How does an antibody grip a small protein surface where aromatic rings sit among charged side chains and exposed loop backbone? It has to cover the oily parts while offering partners to the polar groups it cuts off from water. The target here is a 4Fe4S-binding SPASM domain-containing protein from Nitrospirota, possibly just one domain of it, and the binder is an antibody Fv. All structures and outcomes are computed, and none has been confirmed by experiment.

Target sequence: MIYWLHIARQNDRTMLHKDRCPAVPSHNITTDFWEGGWFEYPDKERALAAMEQSGTNDHRKCPLCKP

Starting design: VH: EVQLVQSGAEVKKPGSSVKVSCKASGGRFSKYGYSWVRQAPGQGLEWMGGIIHSLGGINYAQKFQGRVTITADESTSTAYMELSSLRSEDTAVYYCARVPLSTKPSEDYQVSWGQGTLVTVSS VL: NFMLTQPHSVSESPGKTVTISCTRSSGSIEKYNVYWYQQRPGSAPTTVIYRSNNRPSGVPDRFSGSIDSSSNSASLTISGLKTEDEADYYCQSSDSSRPPDVFGGGTKLTVL

Predicted starting complex, target first:
Amino acid sequence: MIYWLHIARQNDRTMLHKDRCPAVPSHNITTDFWEGGWFEYPDKERALAAMEQSGTNDHRKCPLCKP
Amino acid sequence: EVQLVQSGAEVKKPGSSVKVSCKASGGRFSKYGYSWVRQAPGQGLEWMGGIIHSLGGINYAQKFQGRVTITADESTSTAYMELSSLRSEDTAVYYCARVPLSTKPSEDYQVSWGQGTLVTVSS
Amino acid sequence: NFMLTQPHSVSESPGKTVTISCTRSSGSIEKYNVYWYQQRPGSAPTTVIYRSNNRPSGVPDRFSGSIDSSSNSASLTISGLKTEDEADYYCQSSDSSRPPDVFGGGTKLTVL
Repeated sequence: MIYWLHIARQNDRTMLHKDRCPAVPSHNITTDFWEGGWFEYPDKERALAAMEQSGTNDHRKCPLCKP
Repeated sequence: EVQLVQSGAEVKKPGSSVKVSCKASGGRFSKYGYSWVRQAPGQGLEWMGGIIHSLGGINYAQKFQGRVTITADESTSTAYMELSSLRSEDTAVYYCARVPLSTKPSEDYQVSWGQGTLVTVSS
Repeated sequence: NFMLTQPHSVSESPGKTVTISCTRSSGSIEKYNVYWYQQRPGSAPTTVIYRSNNRPSGVPDRFSGSIDSSSNSASLTISGLKTEDEADYYCQSSDSSRPPDVFGGGTKLTVL
């Protein structure tokens, strides 16, 4: 199952989402490569590992999709 | 304090490939992303692509898509850029730059640049 | 695609203030961070401004960056100009529709 991270370094935050979460953009994803953006992972384990490497301290799970 | 040391100059023939290395000698490799930028003689800076190894993030400029491969080796603190199907127009100095990933205000929030690697493509 | 347009050259006397502009052709300049690099002849670039208005450690406070939303531009301002400030200066920002990171064409600063 695909999982997403939304990394927002200006807010010191990374948010975990499930695939098809309404908050995940469907296209035209805007990213400042160095400031963050949306990153896709093939499973939850890899997404959580990437969250720990994000450089952010506020790690959250999306309240809508509840990953 | 942070040093990025690139591999030495290379002379290449059209149609061949070049792989440039960029070794970091300070800081935790996972705390940084690496960007590759080139500069043809008498020209400006041109972004080629970048890697955030800890996130599995790799982006290439559209101009180089299909010819450039950017990789990293955390165990040696080294980033790599490989450019294939070389043409005379690829003659340039190739730079790596290291970008901090931290979002916190910090004295160590700096973008560092390597010394550059001249790649000359000629017959 | 978007472009970042810089003046080709600027000049000013030591002790004075110079401003180098960086105008974005499409999309809003304030939505993305702007970076400024200094490059002396024969040398690698160095970063003088990151995230639009921040100085890396070791960069003098006479270097400052700003954003003007009304002109869709960023500016590098160098006050108390010194002869060692003579260099090429590049701005850089992102493109939301493409792989990131576009450089401006560069500005040659001459200190008379």

Numbering is sequential along each chain. Binder residues are marked heavy or light, and unmarked numbered residues are the target's. Each mutant is made from, and compared with, the best design so far, called the incumbent.

What comes of alanine in place of heavy Val99 and phenylalanine in place of light Asp101?

Predicted affinity is higher, and this mutant becomes the incumbent. The starting design has no reliable placement on the target, whereas now both new side chains, in CDR-H3 and CDR-L3, rest against Trp34. Together they plausibly give its ring a nonpolar seat.

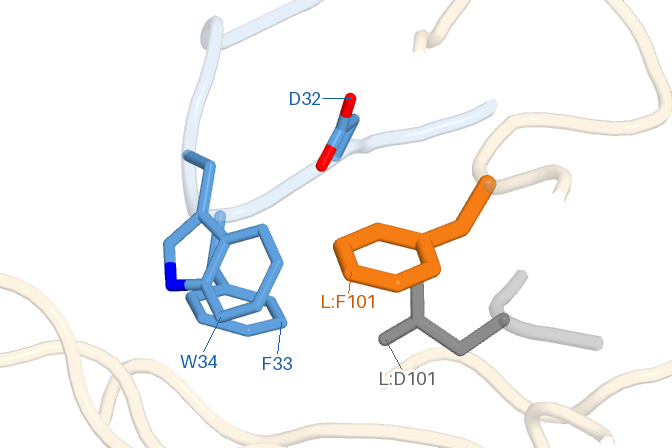
Phenylalanine (orange) in place of light Asp101 (gray), with target Asp32, Phe33 and Trp34 (blue). In every panel, a dashed line is a polar contact in that particular model; some don't hold up in repeat predictions, and the text doesn't count them.

What about glycine in place of heavy Ser54 and proline in place of light Asp95?

Predicted affinity is much lower. The serine only grazed Gln53, and the aspartate Thr30 and Asp32, yet the mutant no longer docks convincingly. Such faint contacts explain little, though altered loop flexibility might matter.

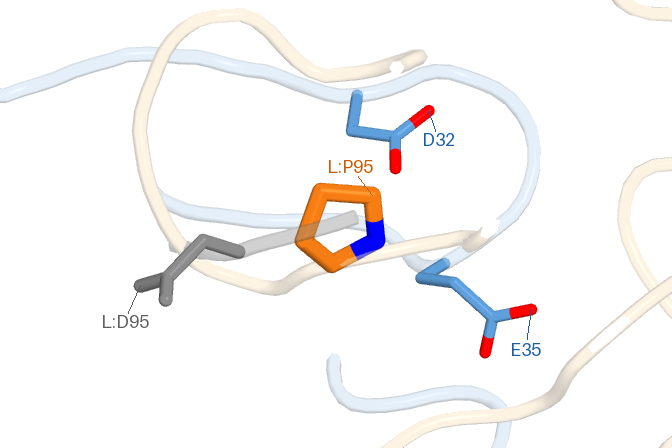
Proline in place of light Asp95, overlaid on the earlier pose, with Asp32 and Glu35.

How do lysine in place of light Asn33 and arginine in place of light Ser94 fare?

They give lower predicted affinity. The old side chains hydrogen-bonded to Glu35 and Asp32 respectively, while the mutant's placement is uncertain. Opposite charges alone do not ensure a fit.

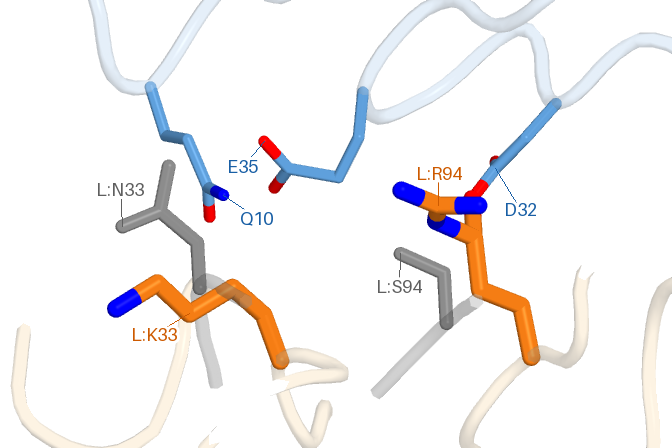
Lysine and arginine in place of light Asn33 and Ser94, with Gln10, Asp32 and Glu35.

What follows from valine in place of heavy Glu107, isoleucine in place of heavy Val111, valine in place of light Asn33 and glycine in place of light Pro100?

Higher predicted affinity makes this the incumbent. Light Pro100 lay against Thr30; glycine, which has the amide hydrogen proline lacks, forms a backbone-to-backbone hydrogen bond with Thr31. Light Val33 gives up the Glu35 hydrogen bond but touches both Gln10 and Glu35, and light Arg51 gains a salt bridge to Glu35. Heavy Ile111 stays on Trp34, and heavy Val107 has no lasting contact. No single edit can claim the gain.

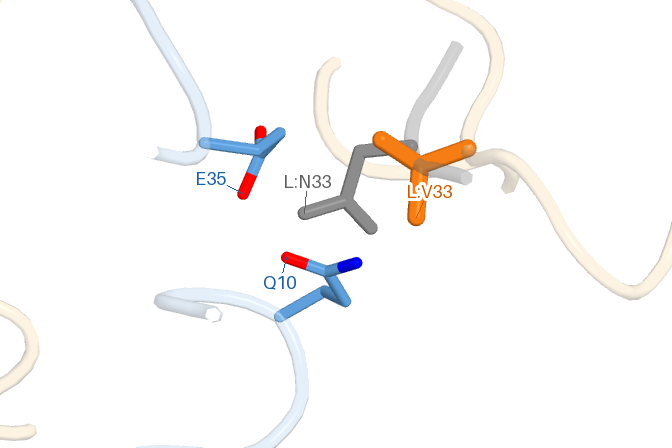
Valine in place of light Asn33, with Gln10 and Glu35.

And asparagine in place of heavy Ser35, phenylalanine in place of heavy Leu101, threonine in place of heavy Ser102 and methionine in place of light Ser96?

Here predicted affinity is lower. Heavy Asn35 reaches Phe33 as well as Trp34, but backbone hydrogen bonds disappear from heavy 101 to Arg9, light 96 to Thr30 and heavy Thr103 to Gly55. The extra packing apparently cannot repay them.

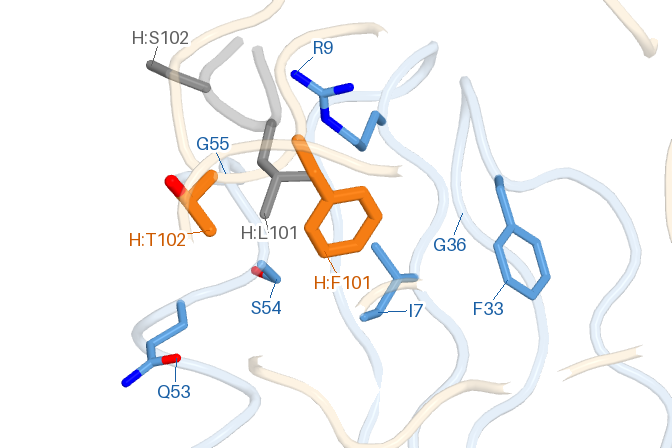
Phenylalanine and threonine in place of heavy Leu101 and Ser102, with Arg9 and Gly55.

What happens with phenylalanine in place of heavy Ser102 and tryptophan in place of light Val33?

Predicted affinity is far lower. The serine skimmed Gly55 and the valine sat against Gln10 and Glu35. No dependable complex emerges now, perhaps because one or both rings lack room.

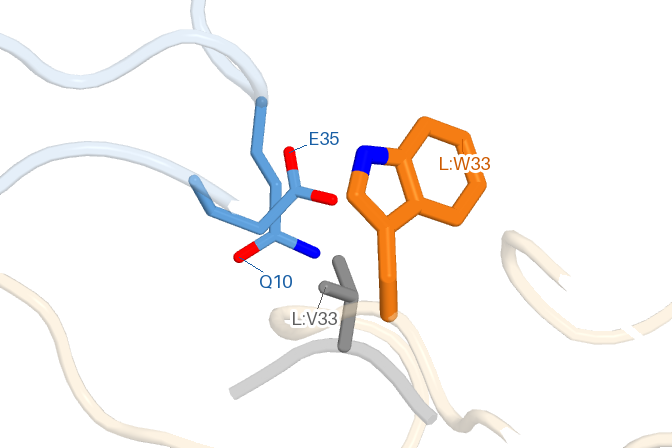
Tryptophan in place of light Val33, with Gln10 and Glu35.

What do alanine in place of heavy Gly57 and aspartate in place of light Arg98 do?

Predicted affinity is about level, so the incumbent stays. The new methyl group in CDR-H2 firms up a faint contact with Phe39. Light 98 bonds to Thr30 through its backbone, which may be why that bond survives the charge reversal.

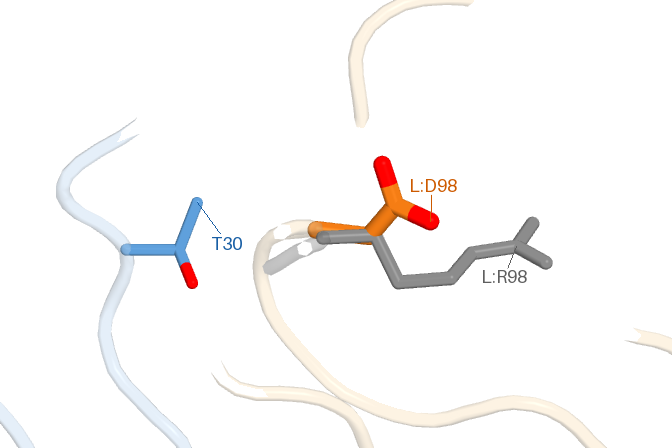
Aspartate in place of light Arg98, with Thr30.

What if alanine in place of heavy Gly57 comes with arginine in place of heavy Asn59?

Predicted affinity is higher, and both edits join the incumbent. The asparagine hydrogen-bonded to Thr31 and touched Phe33. The longer arginine lies along Thr31, Phe33 and Phe39 and hydrogen-bonds to the Trp38 backbone. Alanine meets Phe39 just as in the previous mutant, so arginine is the likelier source of the gain.

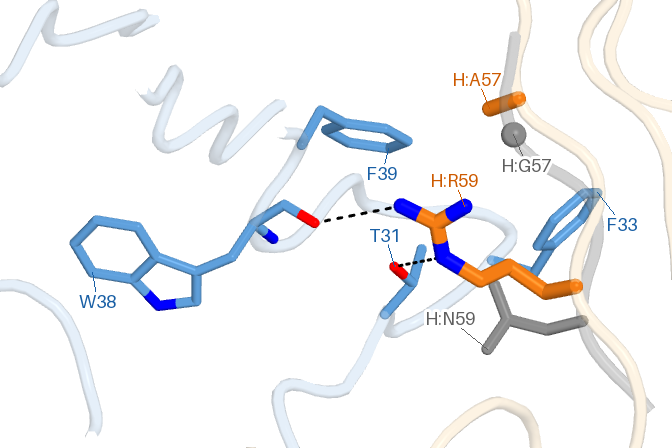
Alanine and arginine in place of heavy Gly57 and Asn59, with Thr31, Phe33, Trp38 and Phe39.

How about asparagine in place of heavy Arg59 and arginine in place of light Phe101?

This pair has much lower predicted affinity. Heavy Asn59 trades the aromatic contacts for a bond to the Thr31 backbone. Light Arg101 gains a salt bridge to Asp32 but leaves Phe33, and hydrogen bonds from light Tyr37 to Trp34 and light Gly100 to Thr31 vanish.

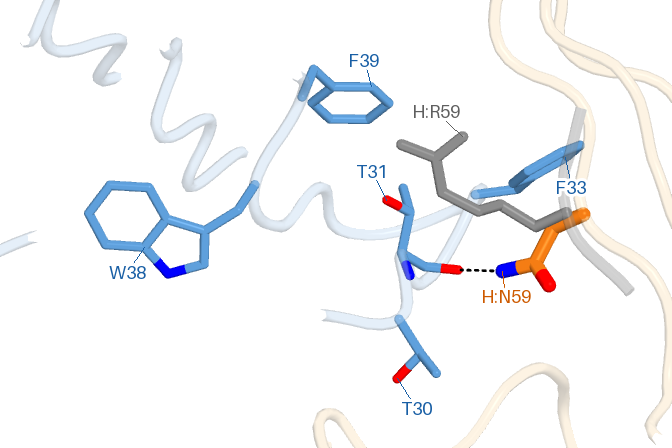
Asparagine in place of heavy Arg59, with Thr31, Phe33, Trp38 and Phe39.

What results from tryptophan in place of heavy Tyr34, threonine in place of heavy Ser35, phenylalanine in place of light Tyr35 and glycine in place of light Ser96?

Predicted affinity comes out lower. The heavy positions keep their contacts and light Gly96 gains a backbone bond to Thr30. Light Phe35, however, lacks the hydroxyl that bonded to Glu35, and heavy Arg59 loses its Trp38 bond. Either loss could contribute.

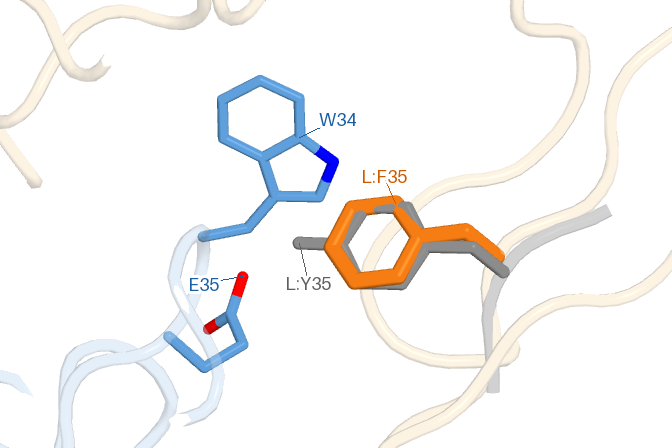
Phenylalanine in place of light Tyr35, with Trp34 and Glu35.

And valine in place of heavy Leu101 with tyrosine in place of light Phe101?

Predicted affinity is far lower. The shorter valine keeps the backbone bond to Arg9 but stops packing against it. The tyrosine stays on Phe33 and Trp34 and adds hydrogen bonds to Trp34, while light Tyr37 loses its own, suggesting competition for that partner.

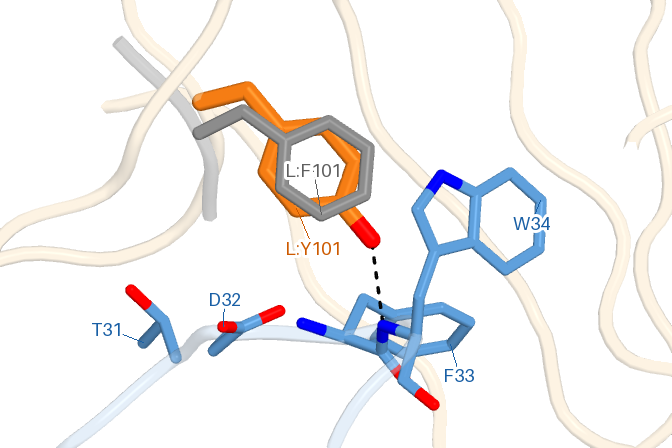
Tyrosine in place of light Phe101, with Phe33 and Trp34.

How do tryptophan in place of heavy Leu101 and histidine in place of light Arg51 fare?

They leave predicted affinity much lower. The tryptophan spreads beyond Arg9 to Ile7, Gly36 and Ser54, possibly displacing heavy Thr103, which loses bonds to Asp12 and Gly55. In CDR-L2, histidine offers Glu35 a hydrogen bond where there was a salt bridge.

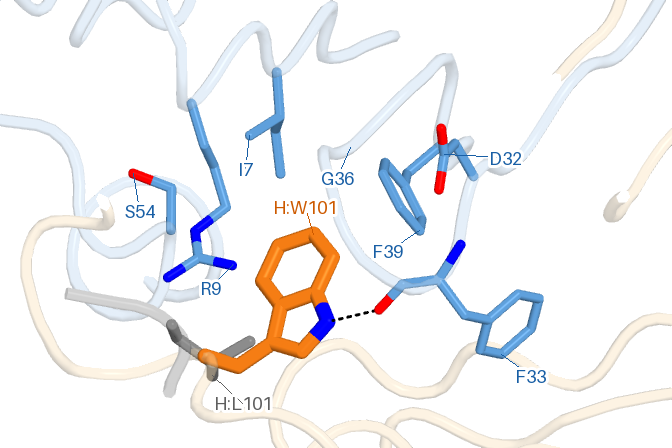
Tryptophan in place of heavy Leu101, with Ile7, Arg9, Gly36 and Ser54.

What about phenylalanine in place of heavy Leu55 and valine in place of light Ser97?

Predicted affinity is sharply lower. The leucine nestled among Ile7, Phe39, Ala50 and Gln53. The ring picks up Ser54 but loses Ala50 and the backbone bond to Tyr41, hinting that this hollow prefers a branched shape. Light 97 remains peripheral.

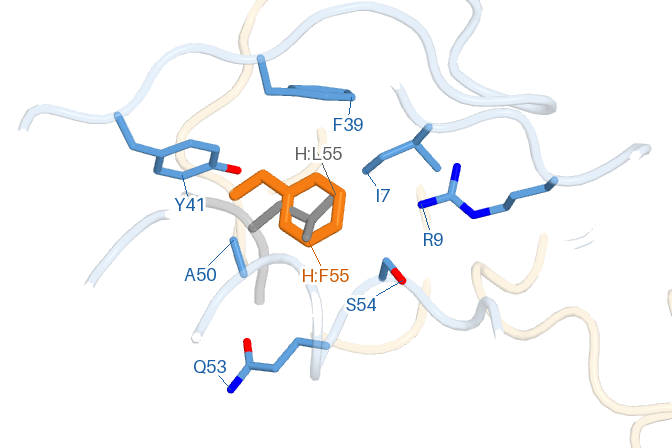
Phenylalanine in place of heavy Leu55, with Ile7, Phe39, Tyr41, Ala50 and Gln53.

What comes of isoleucine in place of light Val33 and leucine in place of light Gln92?

Much lower predicted affinity follows. Isoleucine keeps the valine's partners, and light 92 sheds only a glancing touch on Trp34. The harm may be indirect, since heavy Ala97 and light Tyr35 come off Trp34 and light Tyr37 loses its bond to it.

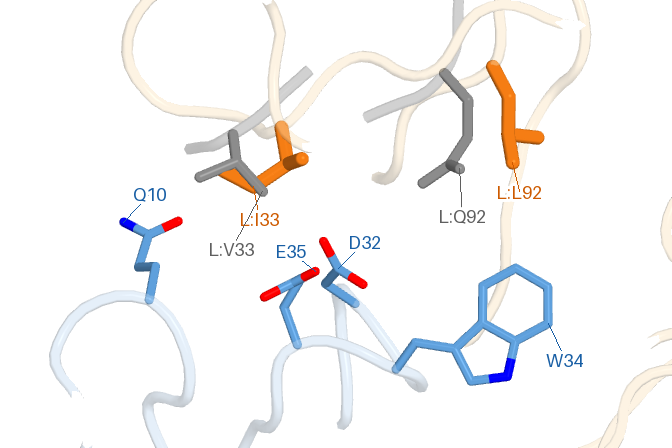
Isoleucine and leucine in place of light Val33 and Gln92, with Gln10, Trp34 and Glu35.

What happens with arginine in place of heavy Ala99 and isoleucine in place of heavy Leu101?

Predicted affinity is lower. Isoleucine preserves the Arg9 contacts. Arginine stays on Trp34, bonds to its backbone and forms a salt bridge with Glu35, but also nears the positive Arg9, while light Tyr35 stops packing against Glu35. Repulsion or rearrangement may offset the gains.

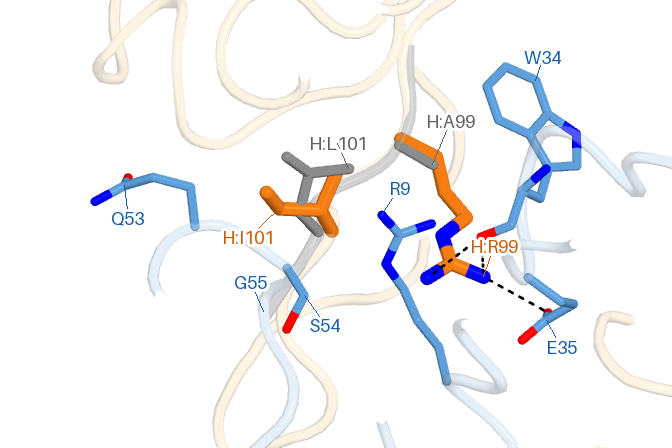
Arginine and isoleucine in place of heavy Ala99 and Leu101, with Arg9, Trp34 and Glu35.

And tryptophan in place of heavy Thr103, isoleucine in place of light Tyr35, histidine in place of light Arg98 and glutamine in place of light Pro99?

This mutant's predicted affinity is far lower. Tryptophan leans on Arg9 and Gln10 without the threonine's hydrogen bonds to Asp12 and Gly55, and light Ile35 lets go of Trp34 and Glu35. Light His98 makes no lasting contact, and light Gln99 resting on Ile29 seems little compensation.

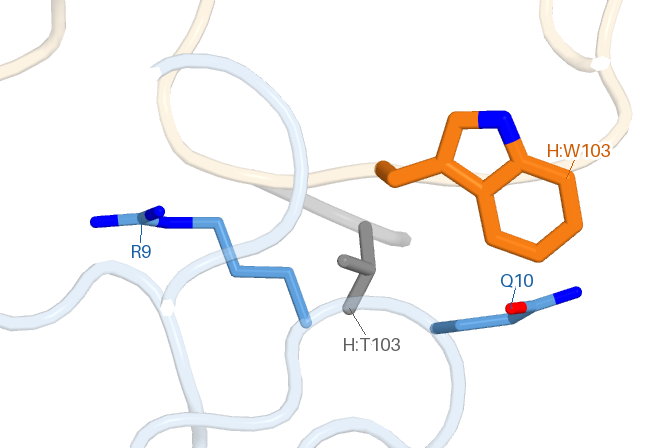
Tryptophan in place of heavy Thr103, the old binder overlaid on the new pose, with Arg9 and Gln10.

What follows from asparagine in place of heavy Arg59, arginine in place of heavy Ala99, phenylalanine in place of light Ser97 and isoleucine in place of light Gly100?

Predicted affinity is again much lower. Heavy Asn59 merely brushes Thr31 and Phe33, and light Ile100 swaps the Thr31 backbone bond for packing. Those losses appear to outweigh light Phe97 meeting Asn28 and heavy Arg99, still near Arg9, pairing with Glu35.

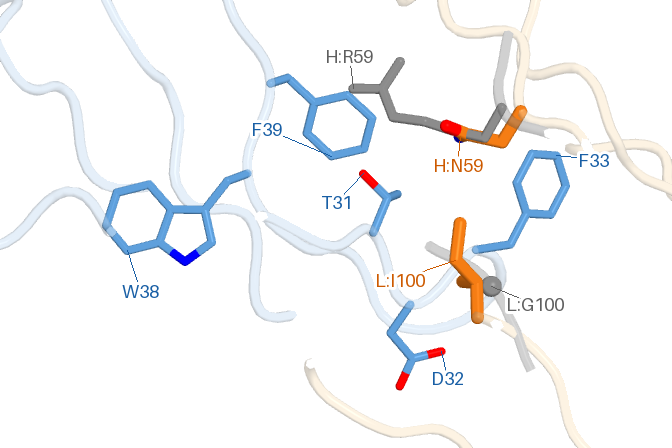
Asparagine in place of heavy Arg59 and isoleucine in place of light Gly100, with Thr31, Asp32 and Phe33.

How about serine in place of heavy Gly33 and arginine in place of heavy Ala99?

Predicted affinity is essentially unchanged, and the incumbent stands. Both side chains touch Trp34, with serine adding a bond to the Phe33 backbone and arginine one to the Trp34 backbone. Nearness to Arg9 and the lost bond from heavy Arg59 to Trp38 may cancel the benefit.

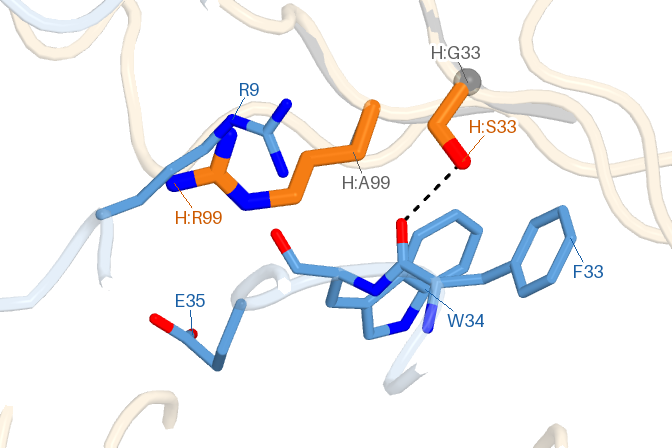
Serine and arginine in place of heavy Gly33 and Ala99, with Arg9, Phe33 and Trp34.

Which design is best overall?

It carries heavy Ala57, Arg59, Ala99, Val107 and Ile111, with light Val33, Gly100 and Phe101. Its predicted affinity is far higher than the starting design's, though confidence in the modelled interface is moderate.

Final design: VH: EVQLVQSGAEVKKPGSSVKVSCKASGGRFSKYGYSWVRQAPGQGLEWMGGIIHSLGAIRYAQKFQGRVTITADESTSTAYMELSSLRSEDTAVYYCARAPLSTKPSVDYQISWGQGTLVTVSS VL: NFMLTQPHSVSESPGKTVTISCTRSSGSIEKYVVYWYQQRPGSAPTTVIYRSNNRPSGVPDRFSGSIDSSSNSASLTISGLKTEDEADYYCQSSDSSRPGFVFGGGTKLTVL

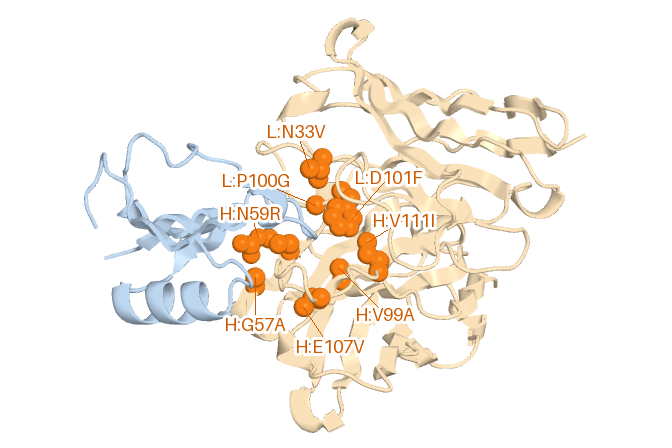
The final complex, target pale blue and binder pale orange, with side chains changed from the start as orange spheres.

What does this target want from a binder?

The predictions favor a snug, largely nonpolar seat for Phe33 and Trp34, built from light Phe101, heavy Ala99 and heavy Ile111, with light Tyr37 hydrogen-bonding to Trp34. Around Phe39 they favor branched heavy Leu55, small heavy Ala57 and long heavy Arg59. At the polar rim, Glu35 takes the hydroxyl of light Tyr35 and the charge of light Arg51, while Asp32 and Asp12 take small hydroxyl side chains, light Ser94 and heavy Thr103. Backbone bonds from light Gly100, heavy Leu101 and heavy Thr103 complete the grip.

Because edits came in groups, the cautions are inferences. The predictions disfavor bulky rings at heavy 55 and 101 to 103, enlarging light Val33, and adding polarity at light 101. New salt bridges or broader packing seem a poor trade when established hydrogen bonds are the price.